Side-chain swaps in an antibody Fv against a DUF3269 family protein

The starting design was a 228-residue antibody Fv, modelled with both chains against loops and strands of a DUF3269 family protein. Every structure and binding outcome here came from prediction, and none from measurement.

Target: MGLLDKYELYNSEGKKMFTVIPGKEINTLLGMPHTPFVNQEHKLTDSELRQFKAAHDLKLEEELGMQLSIFDF

Starting design: VH: QVQLQESGAGLVKPSETLSLTCGVAGGSIRNYDWSWIRQPPGKGLEWIGEIDYDGSALYNPSLKSRVTISVDTSKSQFSLKLSSVTAADTAVYYCARGDDELSGGEAPDYWGQGTLVTVSS VL: DIQMTQSPSILSASVGDRVTITCRASQSIYDFLAWYQQKPGKAPTLVIYDASILHSGVPSRFSGTESGTEFTLTISSLQPDDFATYYCQQNIRQPLTFGQGTKLEIK

Backbone model:
Amino acid sequence: MGLLDKYELYNSEGKKMFTVIPGKEINTLLGMPHTPFVNQEHKLTDSELRQFKAAHDLKLEEELGMQLSIFDF
Amino acid sequence: QVQLQESGAGLVKPSETLSLTCGVAGGSIRNYDWSWIRQPPGKGLEWIGEIDYDGSALYNPSLKSRVTISVDTSKSQFSLKLSSVTAADTAVYYCARGDDELSGGEAPDYWGQGTLVTVSS
Amino acid sequence: DIQMTQSPSILSASVGDRVTITCRASQSIYDFLAWYQQKPGKAPTLVIYDASILHSGVPSRFSGTESGTEFTLTISSLQPDDFATYYCQQNIRQPLTFGQGTKLEIK
Repeated sequence: MGLLDKYELYNSEGKKMFTVIPGKEINTLLGMPHTPFVNQEHKLTDSELRQFKAAHDLKLEEELGMQLSIFDF
Repeated sequence: QVQLQESGAGLVKPSETLSLTCGVAGGSIRNYDWSWIRQPPGKGLEWIGEIDYDGSALYNPSLKSRVTISVDTSKSQFSLKLSSVTAADTAVYYCARGDDELSGGEAPDYWGQGTLVTVSS
Repeated sequence: DIQMTQSPSILSASVGDRVTITCRASQSIYDFLAWYQQKPGKAPTLVIYDASILHSGVPSRFSGTESGTEFTLTISSLQPDDFATYYCQQNIRQPLTFGQGTKLEIK
């Protein structure tokens, strides 16, 4: 059980959208209150999770506000 | 630190609307969920609903047809209206704060002192 | 709705006792469980959140544990200040729901 390894997913505005409980094969996504996902539970493989994140433009906390200029290289 | 204070009429007639305001002092109303919870005298606790800064409200289905929660960010206040009250709505009403950064699933972490509302002729 | 069932309803104990209060959820709530203490005439105060994490300022004699859908609040050495009613609460799904309460009476 990955309860201690829980993490959050945010929208592009920095609002918490999901709490994620990672698992060996299946990740559990819990929709946050005050979002379109309230009271939802999704069980997703790593591949399905990547697709879900892309479809809903979800980001990890460390991805918020990051800026990388490729022109500097 | 943050302090919450309920205010409003303590006596409401049957069939009328119960109206309460929660004032928030010592902290911002932004970035938190704000809840109303009630407790009939000598009984347990019932979650009424909650609202976030953006005005998105969630209500207990048992009360949804009669309840409205709103927020006034300019006054650092949020409010409760419960229509068509009966004696069963007599309770101590609490407002409370939920912080999704500190309490995981946004459990109410700080509560007002509570105010008794009696529904009586 | 998720039902939270507490036991016992009333618990009598002496200062210095180790006491245990149990709360059972009607379905999985993972660790989304809080414990509250309420003294007569006062608002509830948060004791434990996320099943086992002490809220700021709570004495270390309080602890929480989880096994499946069963949650336990333990006070390792009961103090006079611990006389109160205790509530568990789940916060995984709206509506948020509380247990019916356990009244801890100091003998």

Numbering is sequential along each chain. Heavy-chain D33, E50, D52, S56 and L58 surrounded target H34, while heavy-chain D100 reached target K16. Light-chain Y30 lay against target L3, I21 and L30 and hydrogen-bonded to target E41 and K43. Light-chain D31 and R93 formed salt bridges with target K6 and E41, respectively. Each trial began from the best design so far, called the parent.

In trial 1, heavy-chain L58->R with light-chain Y30->R was worth a look, because it greatly impaired predicted binding. The leucine had rested on target P33 and H34, and the tyrosine on a hydrophobic patch. Charged arginines may suit such surfaces poorly, but the variant could not be placed reliably, so its contacts were unknown.

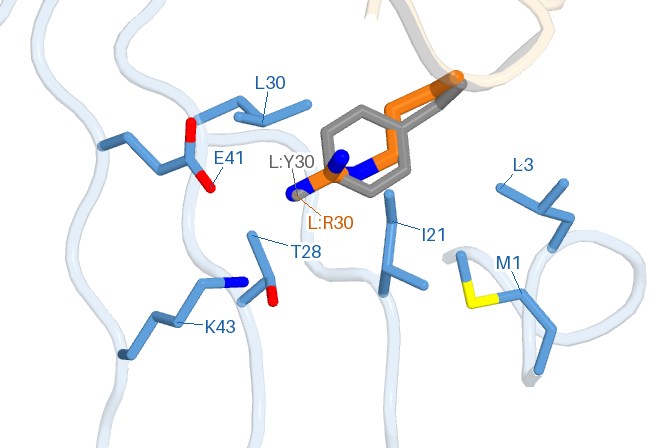
Light-chain Y30->R is laid onto the parent's pose near target L3, I21, L30 and E41, with the old side chain gray, the new orange and the target blue. Dashes in these pictures mark polar contacts in a single prediction; some don't hold up in repeat predictions, and the text doesn't count them.

Trial 2 checked heavy-chain E50->W and L58->W in silico, and they looked like a wash. W50 covered target P33 and H34, while W58 traded target P33 for V38. Heavy-chain S56 and light-chain Y30 each lost a hydrogen bond, perhaps cancelling the added packing.

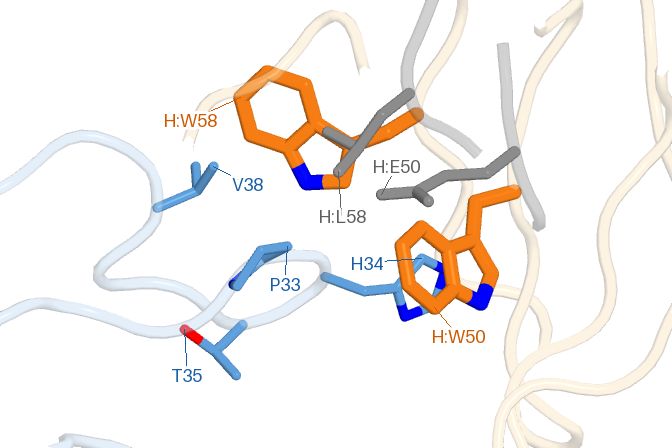
Heavy-chain L58->W and E50->W are shown with target P33, H34 and V38.

With heavy-chain D100->Y and light-chain I92->F, the trial 3 binder was expected to bind less avidly than the parent. Y100 kept the backbone hydrogen bond to target K16, and F92 still lay on target L30, so the contacts did not explain the decline.

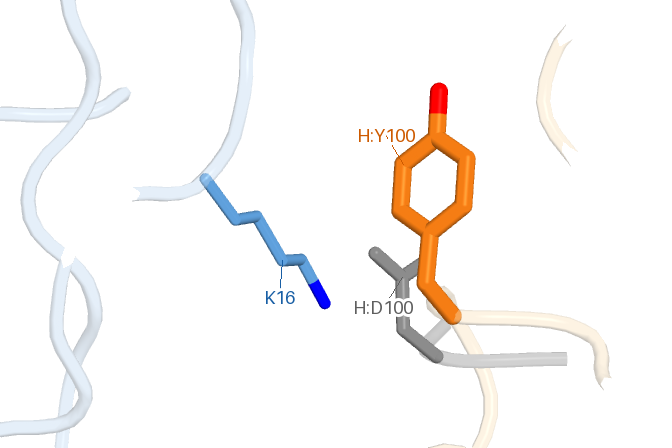
Heavy-chain D100->Y is shown with target K16.

In trial 4, heavy-chain G104->S with light-chain L96->Y merited attention, because it improved predicted binding. Neither old residue had made steady contact. Serine, with its small hydroxyl side chain, now hydrogen-bonded to target K6, while the tyrosine grazed target P33. Heavy-chain D33 lost its hydrogen bond to target H34. The new bond plausibly helped, though neither swap was tested alone. Both were carried forward.

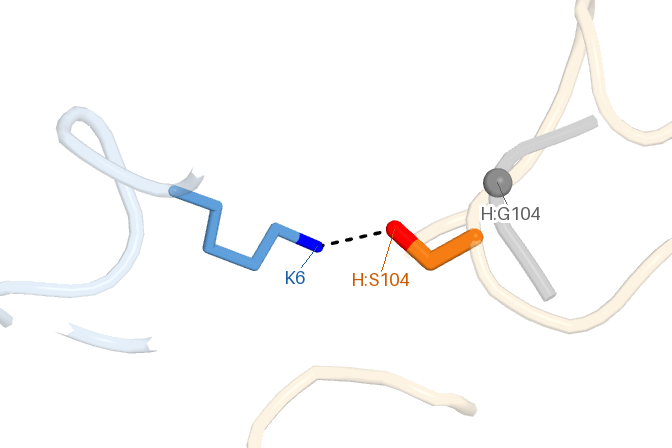
Heavy-chain G104->S is shown with target K6.

Trial 5 modelled heavy-chain D33->S, D52->H and D100->E, which looked like a downgrade. S33 made no steady contact and H52 stayed against target H34. E100 lost the parent's salt bridge to target K16 despite keeping its charge, suggesting that side-chain length mattered. Light-chain hydrogen bonds to target N39 also disappeared.

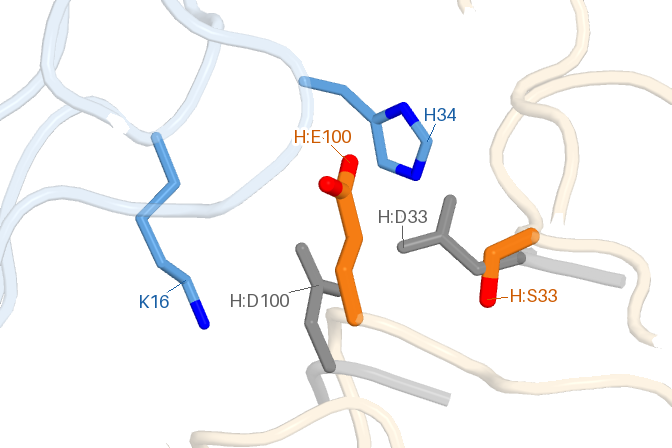
Heavy-chain D100->E and D33->S are shown with target K16 and H34.

With heavy-chain A107->I and light-chain I92->L, the trial 6 binder was predicted to bind about as avidly as the parent. Position 107 made no lasting contact either way, and leucine covered target L30 as its isomer had. The parent stayed.

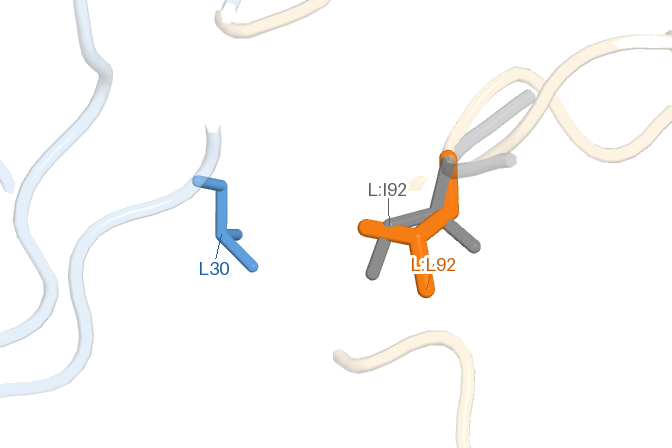
Light-chain I92->L is shown with target L30.

In trial 7, light-chain F32->D with Q94->V was worth noting, because it hardly moved predicted binding. Aspartate gave up the ring's packing on target L30, only brushing it and target K6. Valine preserved the hydrogen bond to target N39, which used the binder's backbone and so needed no glutamine.

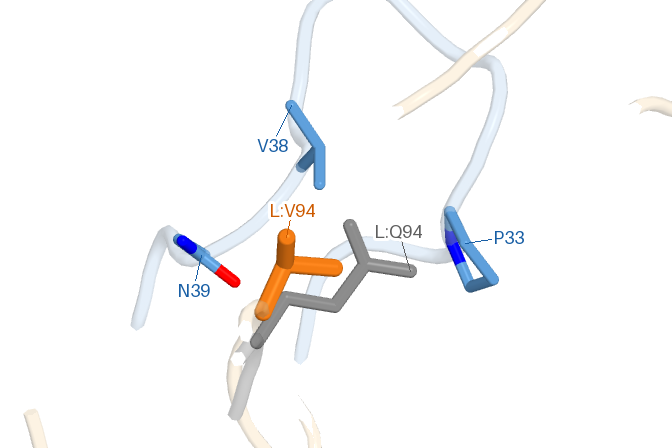
Light-chain Q94->V is shown with target P33, V38 and N39.

Trial 8 checked heavy-chain D33->S and light-chain Q94->M in silico, and they came out about even with the parent. Serine skimmed target H34 as aspartate had, and methionine kept the backbone bond to target N39. A new hydrogen bond from heavy-chain E50 to target H34 brought no evident net gain.

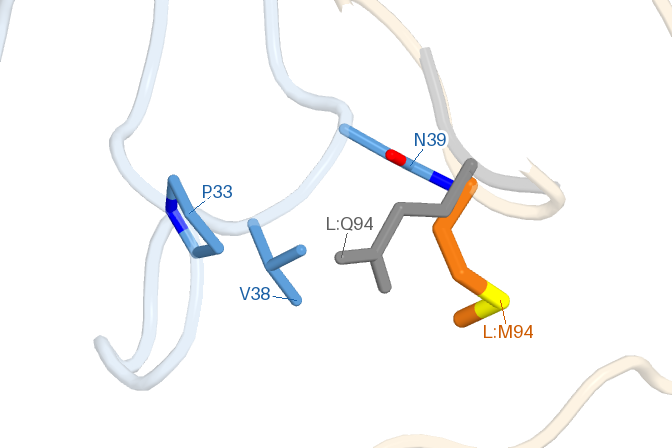
Light-chain Q94->M is shown with target P33, V38 and N39.

With heavy-chain E50->A and D100->G and light-chain F32->Y, the trial 9 binder was expected to bind less tightly than the parent. Y32 still covered target L30, but alanine largely let go of target H34, and glycine lost both the hydrogen bond and the salt bridge to target K16. The two shortened side chains were the likelier cause.

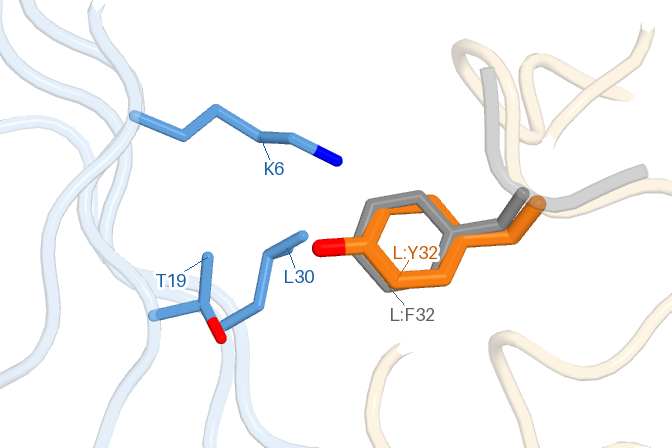
Light-chain F32->Y is shown with target K6, T19 and L30.

In trial 10, heavy-chain D33->S and G98->V with light-chain Q94->M deserved a look, because they strengthened predicted binding. Only V98 distinguished this design from trial 8, so it made the difference in this background, despite having no steady target contact. Heavy-chain E106 newly settled on target P33, suggesting that replacing a flexible glycine had reshaped or steadied CDR-H3. All three swaps entered the parent.

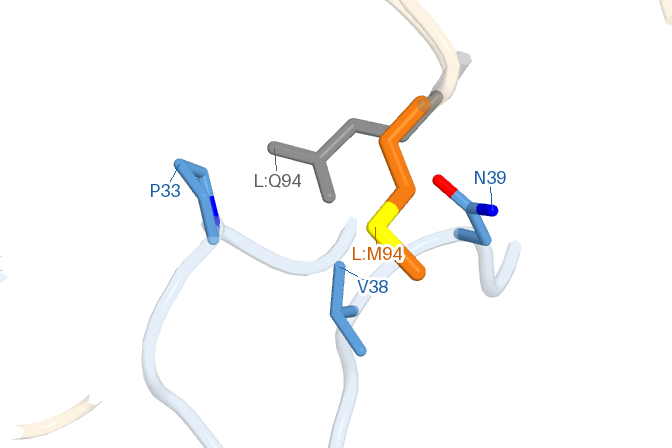
Light-chain Q94->M is shown beside target P33, V38 and N39.

Trial 11 modelled light-chain Y30->V and Y96->W, which looked like a step down. Valine kept only target I21, losing the tyrosine's broader packing and its hydrogen bonds to target E41 and K43. Tryptophan made fuller contact with target P33, apparently too little to compensate.

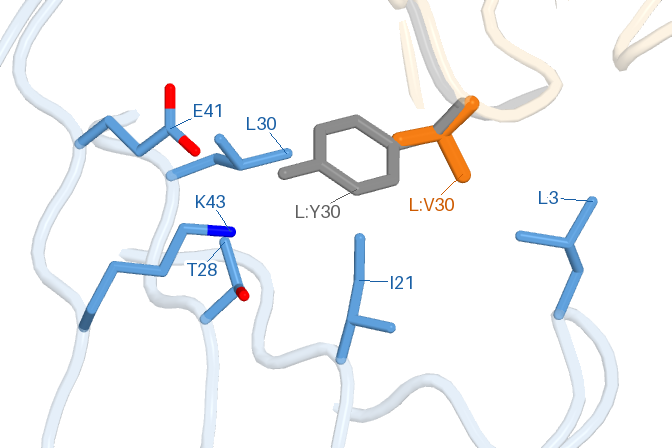
Light-chain Y30->V is shown with target L3, I21, L30, E41 and K43.

With heavy-chain D52->N and S56->F and light-chain Y30->H, the trial 12 binder was predicted to bind less avidly than the parent. Neutral N52 lost the parent's salt bridge to target K15. F56 reached target T35 but lacked serine's hydroxyl bond to target H34. H30 retained only target I21, suggesting that a smaller ring could not span the tyrosine's site.

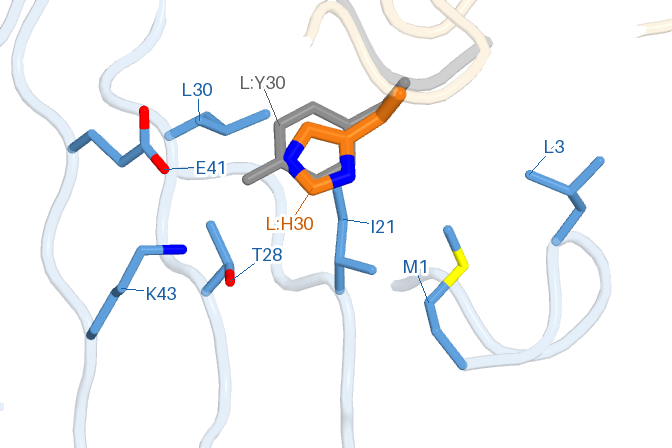
Light-chain Y30->H is shown with target L3, I21, L30, E41 and K43.

In trial 13, heavy-chain S104->G and E106->F with light-chain R93->G merited attention, because they sharply weakened predicted binding. The heavy-chain swaps removed the hydrogen bond to target K6 and the packing on target P33. Losing arginine removed a salt bridge to target E41 and a hydrogen bond to the backbone of target N39. Any of these losses could have contributed.

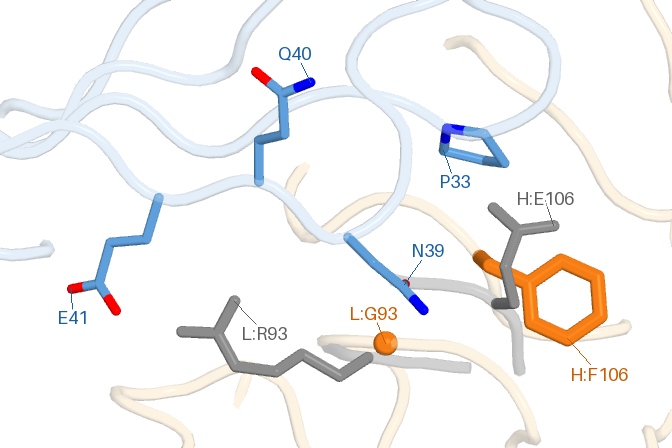
Light-chain R93->G and heavy-chain E106->F are shown with target P33, N39 and E41.

Trial 14 checked light-chain F32->D, N91->Y and M94->F in silico, and they looked like a large downgrade. D32 left target L30, Y91 made no steady contact, and F94 added packing on target V38 and N39. Since D32 had been tolerated in trial 7, the contacts explained little, though the new rings may have crowded CDR-L3.

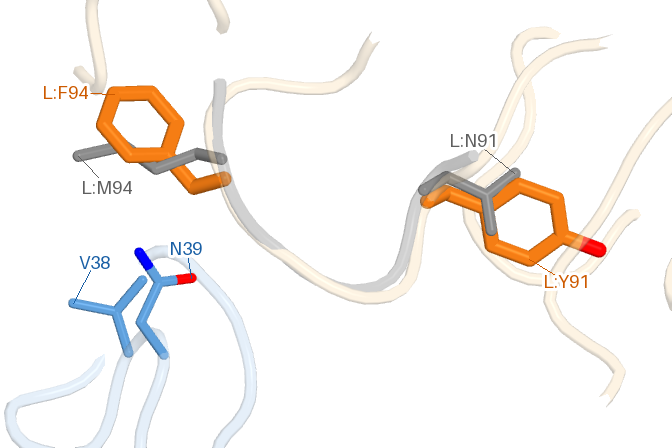
Light-chain M94->F and N91->Y are shown with target V38 and N39.

With heavy-chain E50->H, D52->N and S104->V, the trial 15 binder was expected to bind far less avidly than the parent. Histidine preserved the contacts with target H34. However, asparagine lost the salt bridge to target K15, and valine, lacking a hydroxyl, lost the bond to target K6. Those lysine contacts seemed the likeliest explanation.

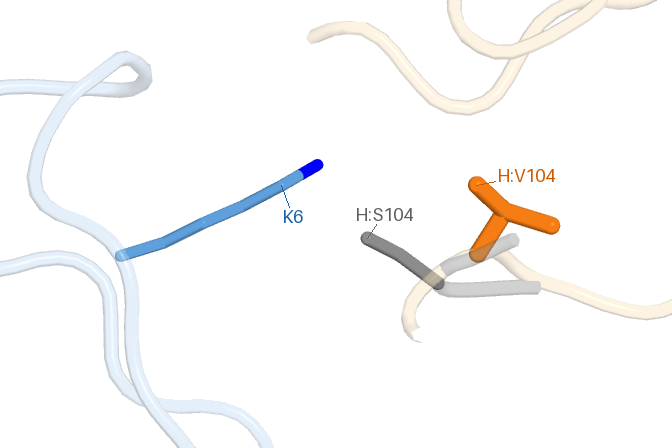
Heavy-chain S104->V is shown with target K6.

In trial 16, heavy-chain Y53->H with light-chain H55->F was worth noting, because it left predicted binding about unchanged. Neither position engaged the target steadily before or after, although both sat in CDRs.

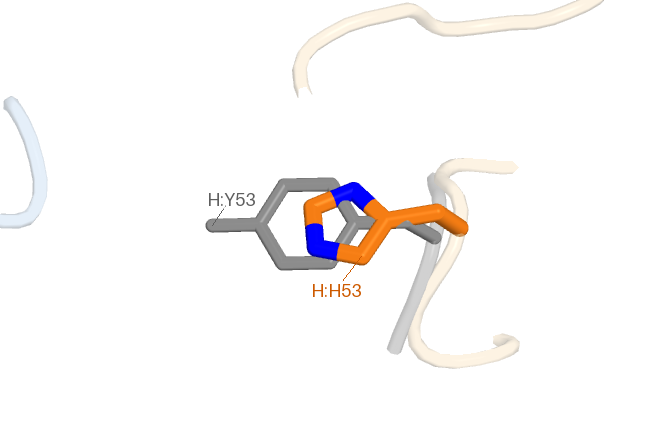
Heavy-chain Y53->H is shown with no target residue near enough to draw.

Trial 17 modelled heavy-chain Y53->H with light-chain I92->L, and the pair looked like a wash. H53 remained outside the interface, and leucine again supplied a similar hydrophobic surface against target L30.

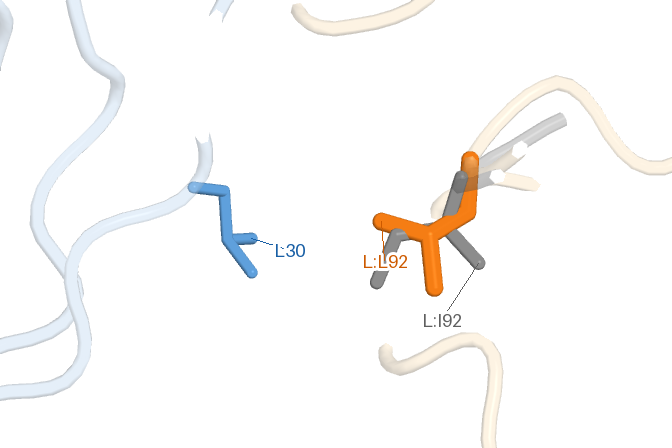
Light-chain I92->L is shown beside target L30.

With light-chain D31->I and M94->N, the trial 18 binder was predicted to bind much less tightly than the parent. Isoleucine lay against target L3 and K6 but could not pair with the lysine's charge. N94 lost the backbone bond to target N39, and light-chain Y30 and R93 also lost hydrogen bonds, suggesting a wider disturbance.

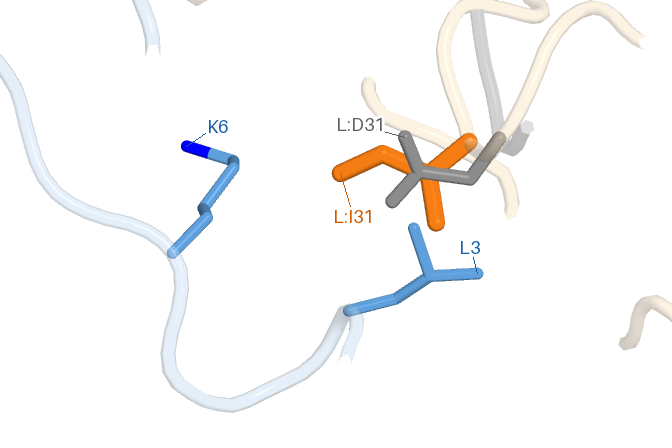
Light-chain D31->I is shown with target L3 and K6.

The best design came from trial 10 and carried heavy-chain D33->S, G98->V and G104->S with light-chain Q94->M and L96->Y. Its predicted binding was far better than the starting design's, with moderate confidence in the modelled interface.

Final design: VH: QVQLQESGAGLVKPSETLSLTCGVAGGSIRNYSWSWIRQPPGKGLEWIGEIDYDGSALYNPSLKSRVTISVDTSKSQFSLKLSSVTAADTAVYYCARVDDELSSGEAPDYWGQGTLVTVSS VL: DIQMTQSPSILSASVGDRVTITCRASQSIYDFLAWYQQKPGKAPTLVIYDASILHSGVPSRFSGTESGTEFTLTISSLQPDDFATYYCQQNIRMPYTFGQGTKLEIK

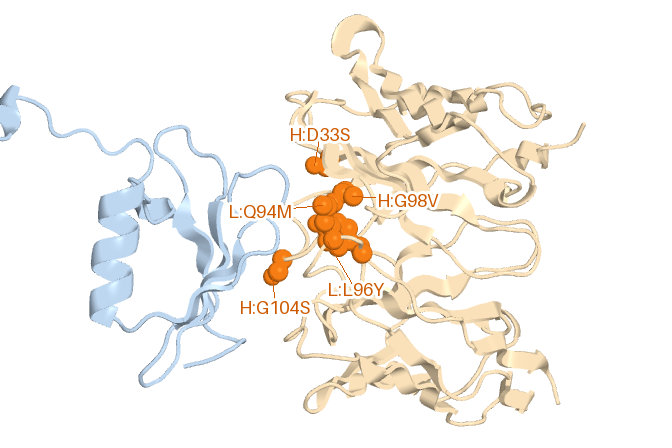
The whole final complex is shown with the target pale blue, the binder pale orange and the side chains that differ from the start as orange spheres.

On the light chain, the predictions favored tyrosine at 30, whose ring covered target L3, I21 and L30 while its hydroxyl could reach target E41 and K43. They also favored R93 opposite target E41, acidic D31 opposite target K6, and an aliphatic side chain at 92. Position 94 bonded to target N39 through its backbone and accepted glutamine, valine or methionine.

On the heavy chain, they favored E50, S56 and L58 around target H34, aspartates at 52 and 100 facing target K15 and K16, and a small hydroxyl at 104 for target K6. Valine at 98 helped, possibly by bringing heavy-chain E106 onto target P33. Although most swaps were judged in groups, the predictions argued against replacing light-chain Y30, stripping polar partners from the target's charged residues, or counting on extra aromatic bulk to improve the fit.